Researcher: The target is a large polyvalent protein associated domain-containing protein from Paenibacillus, possibly just one domain of it.

Target sequence: MKLCSTPAIAAKIARGILKKRFPATKFSVRANAYALTLSVSWDDGVMKEHVTQAIEWLEKDFVWENQEYNNSLYITYERNLSPERKAIIHNRLVDEKIDTEWFGEFRSTFLRSAERRLIQEFVLSDGIK

Starting minibinder, 63 residues: SQQELDETREAYEKLEIIYKILSKNEGVDEGEKVEFSGEEKYLFQQMKDMYFATKAKYEALLQ

Structure prediction before any mutation:
Amino acid sequence: MKLCSTPAIAAKIARGILKKRFPATKFSVRANAYALTLSVSWDDGVMKEHVTQAIEWLEKDFVWENQEYNNSLYITYERNLSPERKAIIHNRLVDEKIDTEWFGEFRSTFLRSAERRLIQEFVLSDGIK
Amino acid sequence: SQQELDETREAYEKLEIIYKILSKNEGVDEGEKVEFSGEEKYLFQQMKDMYFATKAKYEALLQ
């Protein structure tokens, strides 16, 4: 299905879907004026795969057009961990007697993996509600 | 056909989500309600027309 749209309209639709679906998470949705792209970012809150499941159909099931030529909507996603959330995850690992000194350059990847486990174990909220 | 019914249902459901956000401000905070520009109003009218046409087609296929 084709929808004639501007980046601003596409961004409003995405914000509405995300606000209704994940009201506890604050999203930044930014449209690129030169291309039909949306940059979606947020801190902590809902896990990235839930966000993609909520809005990726806008780029997959529809072909968006701008006034000059046909383009598909392209959405990027960035979930950032706050220093506070990182500290909580780190302190849980220390309480579990997991050696955290060696992580170095892999610290971000390891913290995200640990966060996922803690969410699956209901120790942390996944931000869905 | 069943394929046409399924495709029309999917399109209708997705267009309804879009319509409710743009027309009824569903999921939009009071401070985030924005008036459409002239160009945006024109594009929104096209989306409304597509929604109601798809809705009518889906309802006809159910009978």
């Amino acid at each position: 299905m084709k929808l004639c749209s501007t980046p601003a309209i596409a961004a409003k639709i995405a914000r509405g879907i995300l606000k209704k679906r994940f009201p506890a998470t604050k999203f930044s949705v930014r449209a690129n004026a030169y291309a039909l792209t949306l940059s979606v970012s947020w801190d902590d809150g809902v896990m990235k795969e839930h966000v993609t499941q909520a809005i990726e159909w806008l780029e997959k099931d529809f072909v968006w057009e701008n006034q000059e030529y046909n383009n598909s909507l392209y959405i990027t996603y960035e979930r950032n961990l706050s220093p506070e959330r990182k500290a909580i995850i780190h302190n849980r690992l220390v309480d579990e007697k997991i050696d955290t000194e060696w992580f170095g350059e892999f610290r971000s990847t390891f913290l995200r993996s640990a966060e996922r486990r803690l969410i699956q174990e209901f120790v942390l909220s996944d931000g869905i509600k | 056909s069943q394929q046409e019914l399924d495709e029309t249902r999917e399109a209708y459901e997705k267009l309804e989500i879009i319509y409710k956000i743009l027309s009824k401000n569903e999921g939009v905070d009071e401070g985030e309600k924005v008036e459409f520009s002239g160009e945006e109003k024109y594009l929104f009218q096209q989306m409304k027309d597509m929604y109601f046409a798809t809705k009518a087609k889906y309802e006809a296929l159910l009978q």

How does the binder sit?

Modeller: Every structure and effect on binding here is computed by a predictive model, not measured. On binder helix 1, I17, I18, I21 and L22 cover a hydrophobic patch formed by target I9, I13, I17 and W57. On helix 3, L43, M47 and M50 lie along the target's N-terminal stretch. Binder K14, E26 and D29 form salt bridges with target D61, K20 and K19, respectively.

Researcher: What does A11->R + L15->R do to this design?

Modeller: Predicted affinity falls. On helix 1, L15 trades packing against target M1 for an arginine hydrogen bond to its backbone, while position 11 loses its faint contact with M1. Nonpolar packing may suit this spot better, but the two mutations aren't separated.

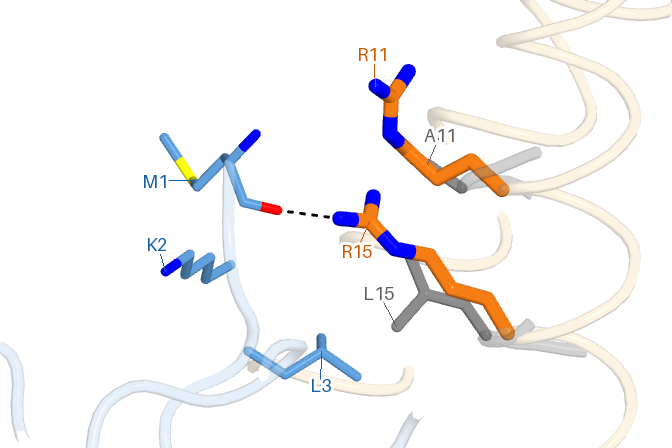
A11->R + L15->R near target M1, K2 and L3, with old side chains gray, new ones orange and target residues blue. Here and below, any dashes link polar atoms that lie close in one sampled model; the text follows the consensus of the predictions, so the two can differ.

Researcher: And D29->P, in the loop after helix 1?

Modeller: It lowers predicted affinity. The salt bridge to target K19 disappears, and proline finds no partner. The lost charge pair or a stiffer loop could be responsible.

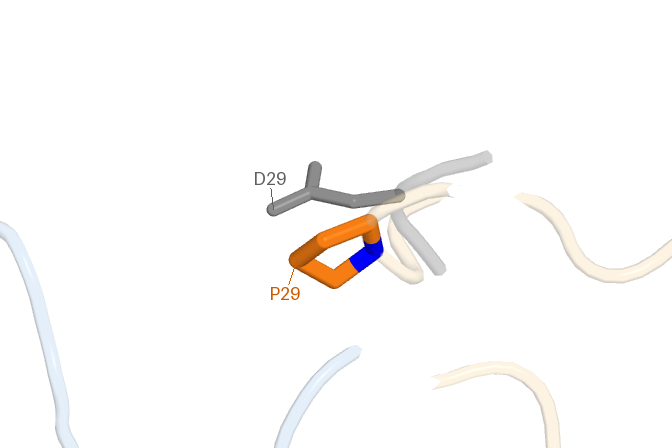
D29->P, with the old binder laid onto the new pose.

Researcher: How about I18->Y?

Modeller: Predicted affinity drops. Tyrosine keeps isoleucine's contacts with target I13 and W57, adds L3, L58 and F62, and hydrogen-bonds to D61. However, binder M47 loses target L3 and S5, suggesting that the larger ring gains its contacts at helix 3's expense.

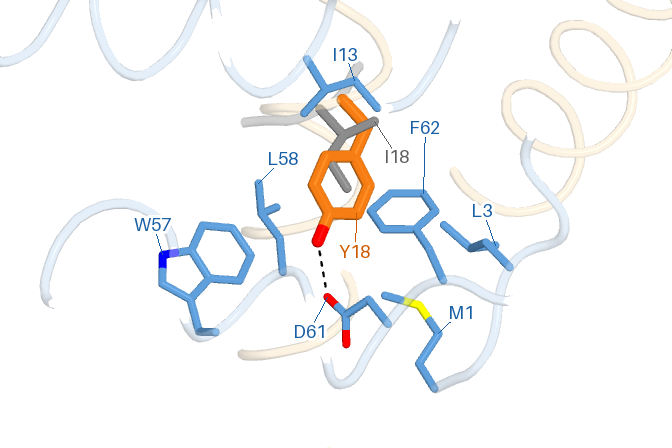
I18->Y among target L3, I13, W57, L58, D61 and F62.

Researcher: What happens with L15->W + L22->M?

Modeller: There is a large fall in predicted affinity. W15 reaches beyond target M1 to L3 and F62, and M22 adds target K12 to I9 and I13. Yet binder L43, M47 and M50 each lose a contact, so extra bulk on helix 1 may again be unsettling helix 3.

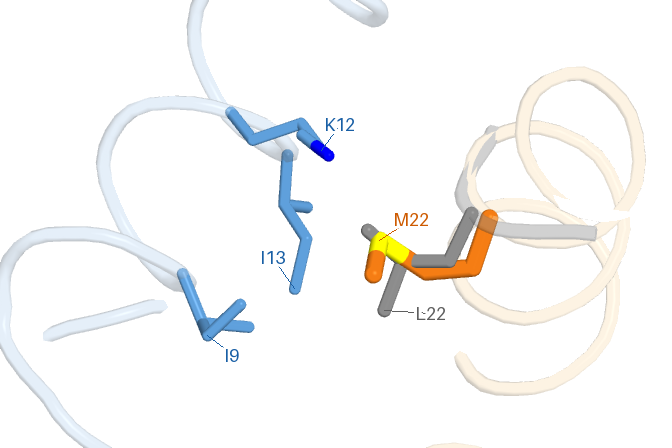
L22->M beside target I9, K12 and I13.

Researcher: On helix 3 itself, what about L43->S + M50->S?

Modeller: Predicted affinity stays about level. Position 43 keeps target S5 but loses C4 and I9, and position 50 gives up M1 and L3. New packing may compensate: binder F36 meets target I9, and binder M47 meets target I13 and W64. The serines are not kept.

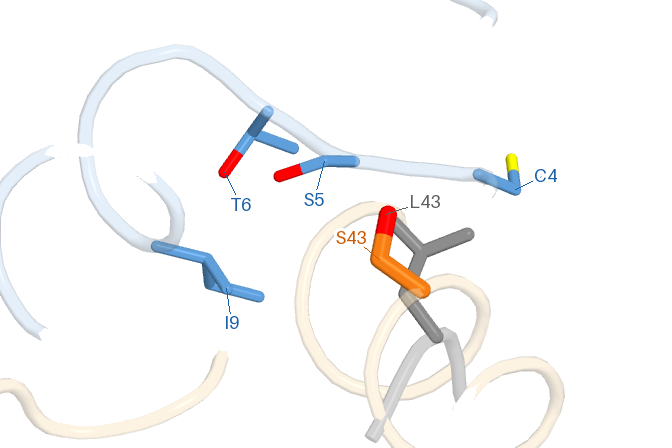
L43->S beside target C4, S5, T6 and I9.

Researcher: And G27->A + A60->S?

Modeller: That makes little difference to predicted affinity. G27, on helix 1, only grazes target R15, G16 and K19, and alanine has no lasting contact. Position 60, on helix 3, stays off the interface either way.

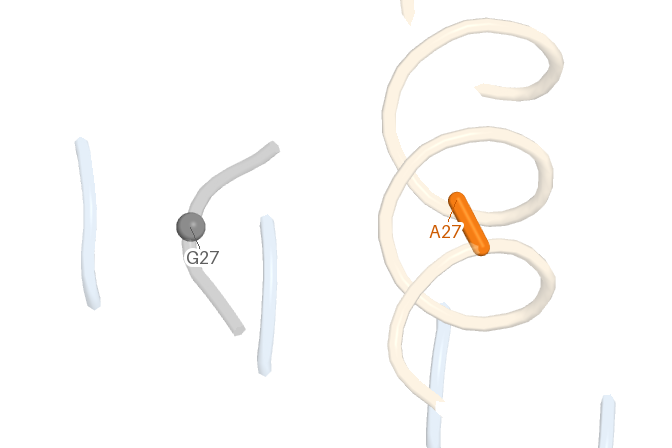
G27->A, with the old binder overlaid on the new pose.

Researcher: How does the variant L15->Y + L22->F fare?

Modeller: Its predicted affinity falls sharply. Position 15 moves from target M1 to L3, and position 22 exchanges target I9 for K12. Despite some new contacts elsewhere, binder I21 loses target I13, and binder L43 and M47 lose target S5. The rings may disturb the fit, though neither can be blamed alone.

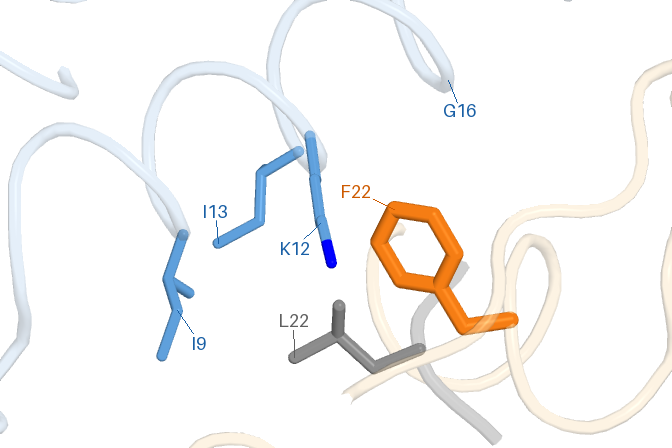
L22->F near target I9, K12, I13 and G16.

Researcher: What about binder I17->L?

Modeller: Predicted affinity is essentially unchanged. Leucine still meets the target's own I17 but loses W57, so that contact seems dispensable here.

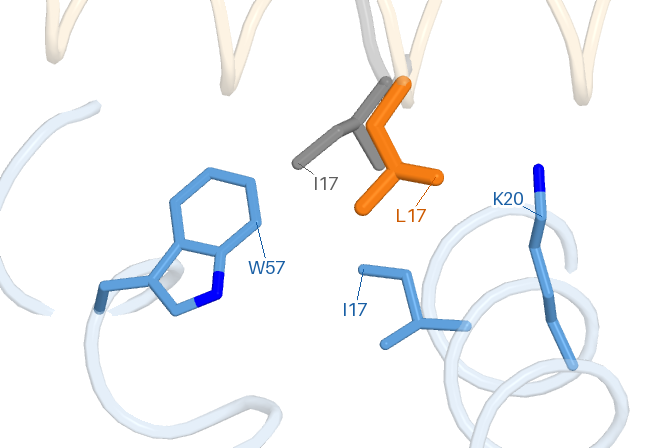
Binder I17->L near target I17, K20 and W57.

Researcher: And M47->R?

Modeller: Predicted affinity falls steeply. Methionine rests against target L3 and S5, whereas the arginine variant cannot be placed reliably. Burying a charge is a plausible cost, but there are no dependable contacts to confirm it.

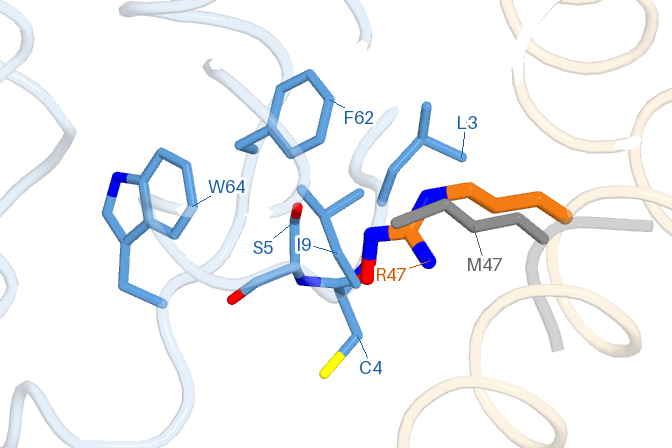
M47->R with target L3, S5, I9, F62 and W64.

Researcher: What does E39->D do?

Modeller: It leaves predicted affinity about the same. The shorter acid on helix 3 loses glutamate's hydrogen bond and packing with target Q67. Those may matter little, or be offset by new contacts, including a backbone hydrogen bond between binder E35 and target K12. The starting design remains the current lead.

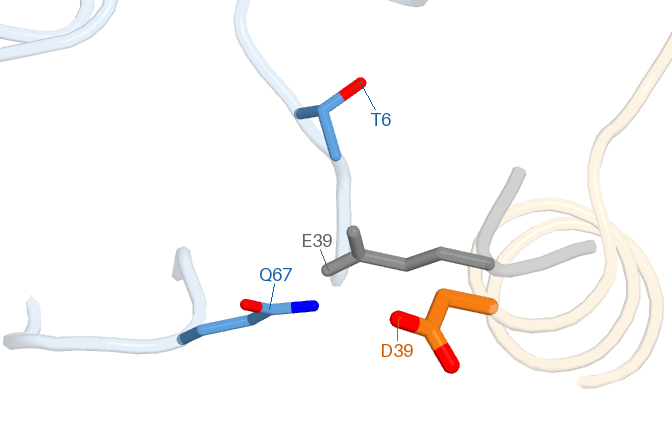
E39->D near target T6 and Q67.

Researcher: How about N25->Q + F44->M?

Modeller: Predicted affinity rises, and this becomes the current lead. On helix 3, M44 settles against target I9, where phenylalanine had no stable contact. On helix 1, position 25 loses its light touch on target K12. Binder F36 gains target A8 and I9, and binder E40 hydrogen-bonds to target T6, although binder L22 leaves I9. Flexible methionine may allow closer packing around I9, but neither mutation is tested alone.

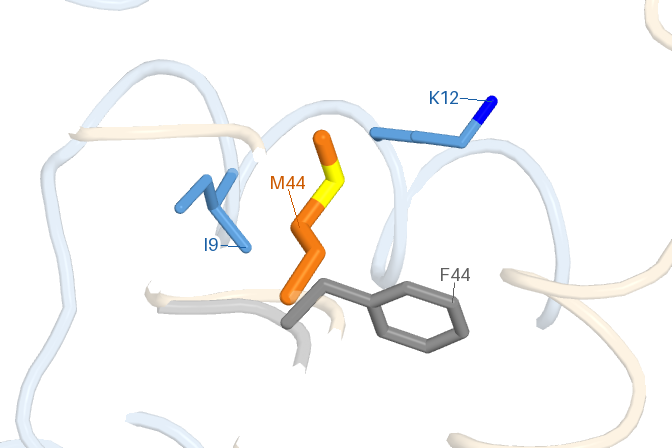
F44->M beside target I9 and K12.

Researcher: From that lead, what about L15->M + F36->A?

Modeller: Predicted affinity drops a long way. M15 keeps target M1 and swaps L3 for F62. In the loop, alanine removes the ring that lay against target A8, I9 and K12, and the new contacts of binder E40 and M44 vanish too. F36 may brace this region, though position 15 could share the blame.

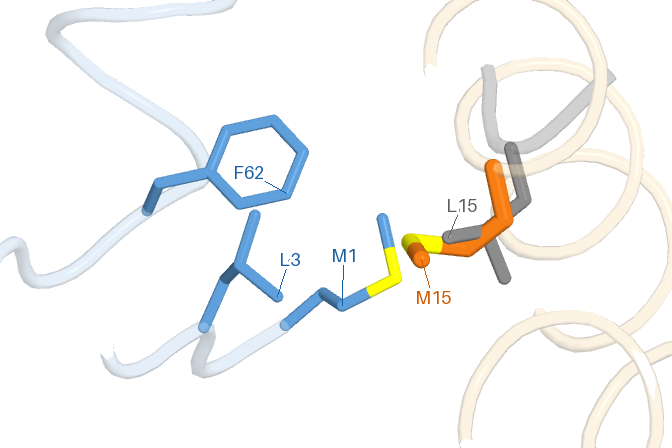
L15->M near target M1, L3 and F62.

Researcher: And E39->R?

Modeller: This raises predicted affinity. In the current lead, E39 sits close to target E65, another negative charge. Arginine lies against E65 and forms a salt bridge, probably turning repulsion into attraction, which the earlier aspartate could not do. The mutation joins the current lead.

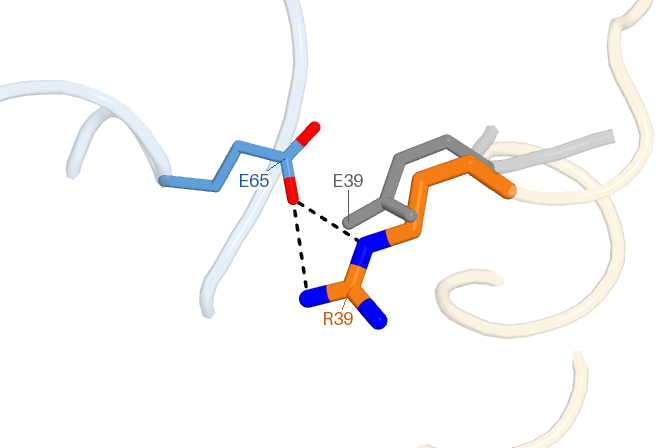
E39->R beside target E65.

Researcher: What happens with L22->Q?

Modeller: Predicted affinity goes down. Leucine now leans on target K12, presumably along its hydrocarbon stem, and the more polar glutamine holds no contact.

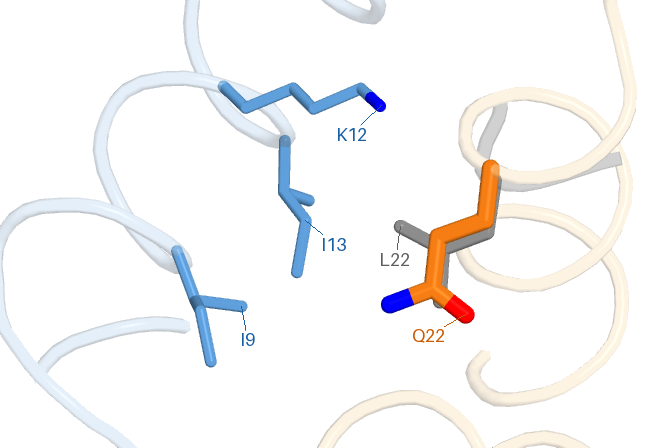
L22->Q near target I9, K12 and I13.

Researcher: How does R39->E + E40->S fare?

Modeller: The fall in predicted affinity is large. Position 39 loses its salt bridge to target E65 and lies against T6 and I9 instead. Serine gives up E40's hydrogen bond to T6 and only brushes target I9 and K12. The binder shifts, with helix 1 losing contacts at target L3, K12 and W57. Reversing the arginine probably explains part of this, and the serine may add to it.

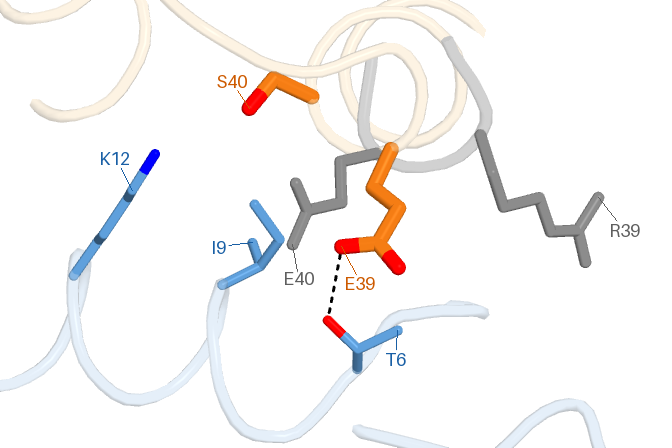
R39->E + E40->S near target T6, I9 and K12, with the old binder laid onto the new pose.

Researcher: And E40->Y?

Modeller: Predicted affinity falls heavily. Glutamate hydrogen-bonds to target T6 and rests against T6 and I9, while the tyrosine variant has no trustworthy placement. The ring may not fit, but that is only an inference.

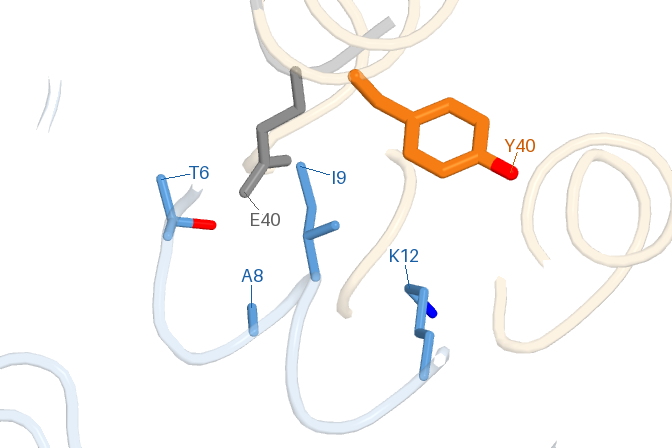
E40->Y with target T6, A8, I9 and K12.

Researcher: Which design is best overall?

Modeller: The one carrying N25->Q + E39->R + F44->M. Its predicted affinity is far above the start's, and its interface is modelled with confidence.

Final sequence: SQQELDETREAYEKLEIIYKILSKQEGVDEGEKVEFSGREKYLMQQMKDMYFATKAKYEALLQ

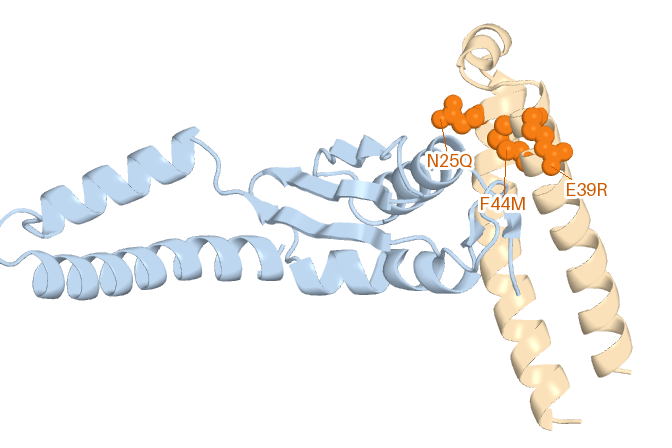
The whole final complex, with the target pale blue, the binder pale orange and side chains that differ from the start as orange spheres.

Researcher: So what does this target want from a binder?

Modeller: The predictions favor medium-sized nonpolar side chains on helix 1: L15 against target M1 and L3, isoleucine or leucine at 17, I18 and I21 over the patch around target I13, and L22 against target K12. Binder F36 and M44 gather around target I9, and binder M47 spans target L3, S5 and I9. Around this core, they favor positive K14 and R39 facing target D61 and E65, and E40 hydrogen-bonding to target T6. The roles of K14 and I21 rest on contacts alone, since neither is mutated.

Serines at binder 43 and 50 are tolerated in the starting design. The predictions disfavor tyrosine at 18 or 40, arginine at 47, glutamine at 22 and proline at 29. Paired mutations also argue against aromatic rings at 15 and 22, and against trimming F36 or E40. Extra contacts from a bigger side chain on one helix can come with lost packing on the other, and with lower predicted affinity.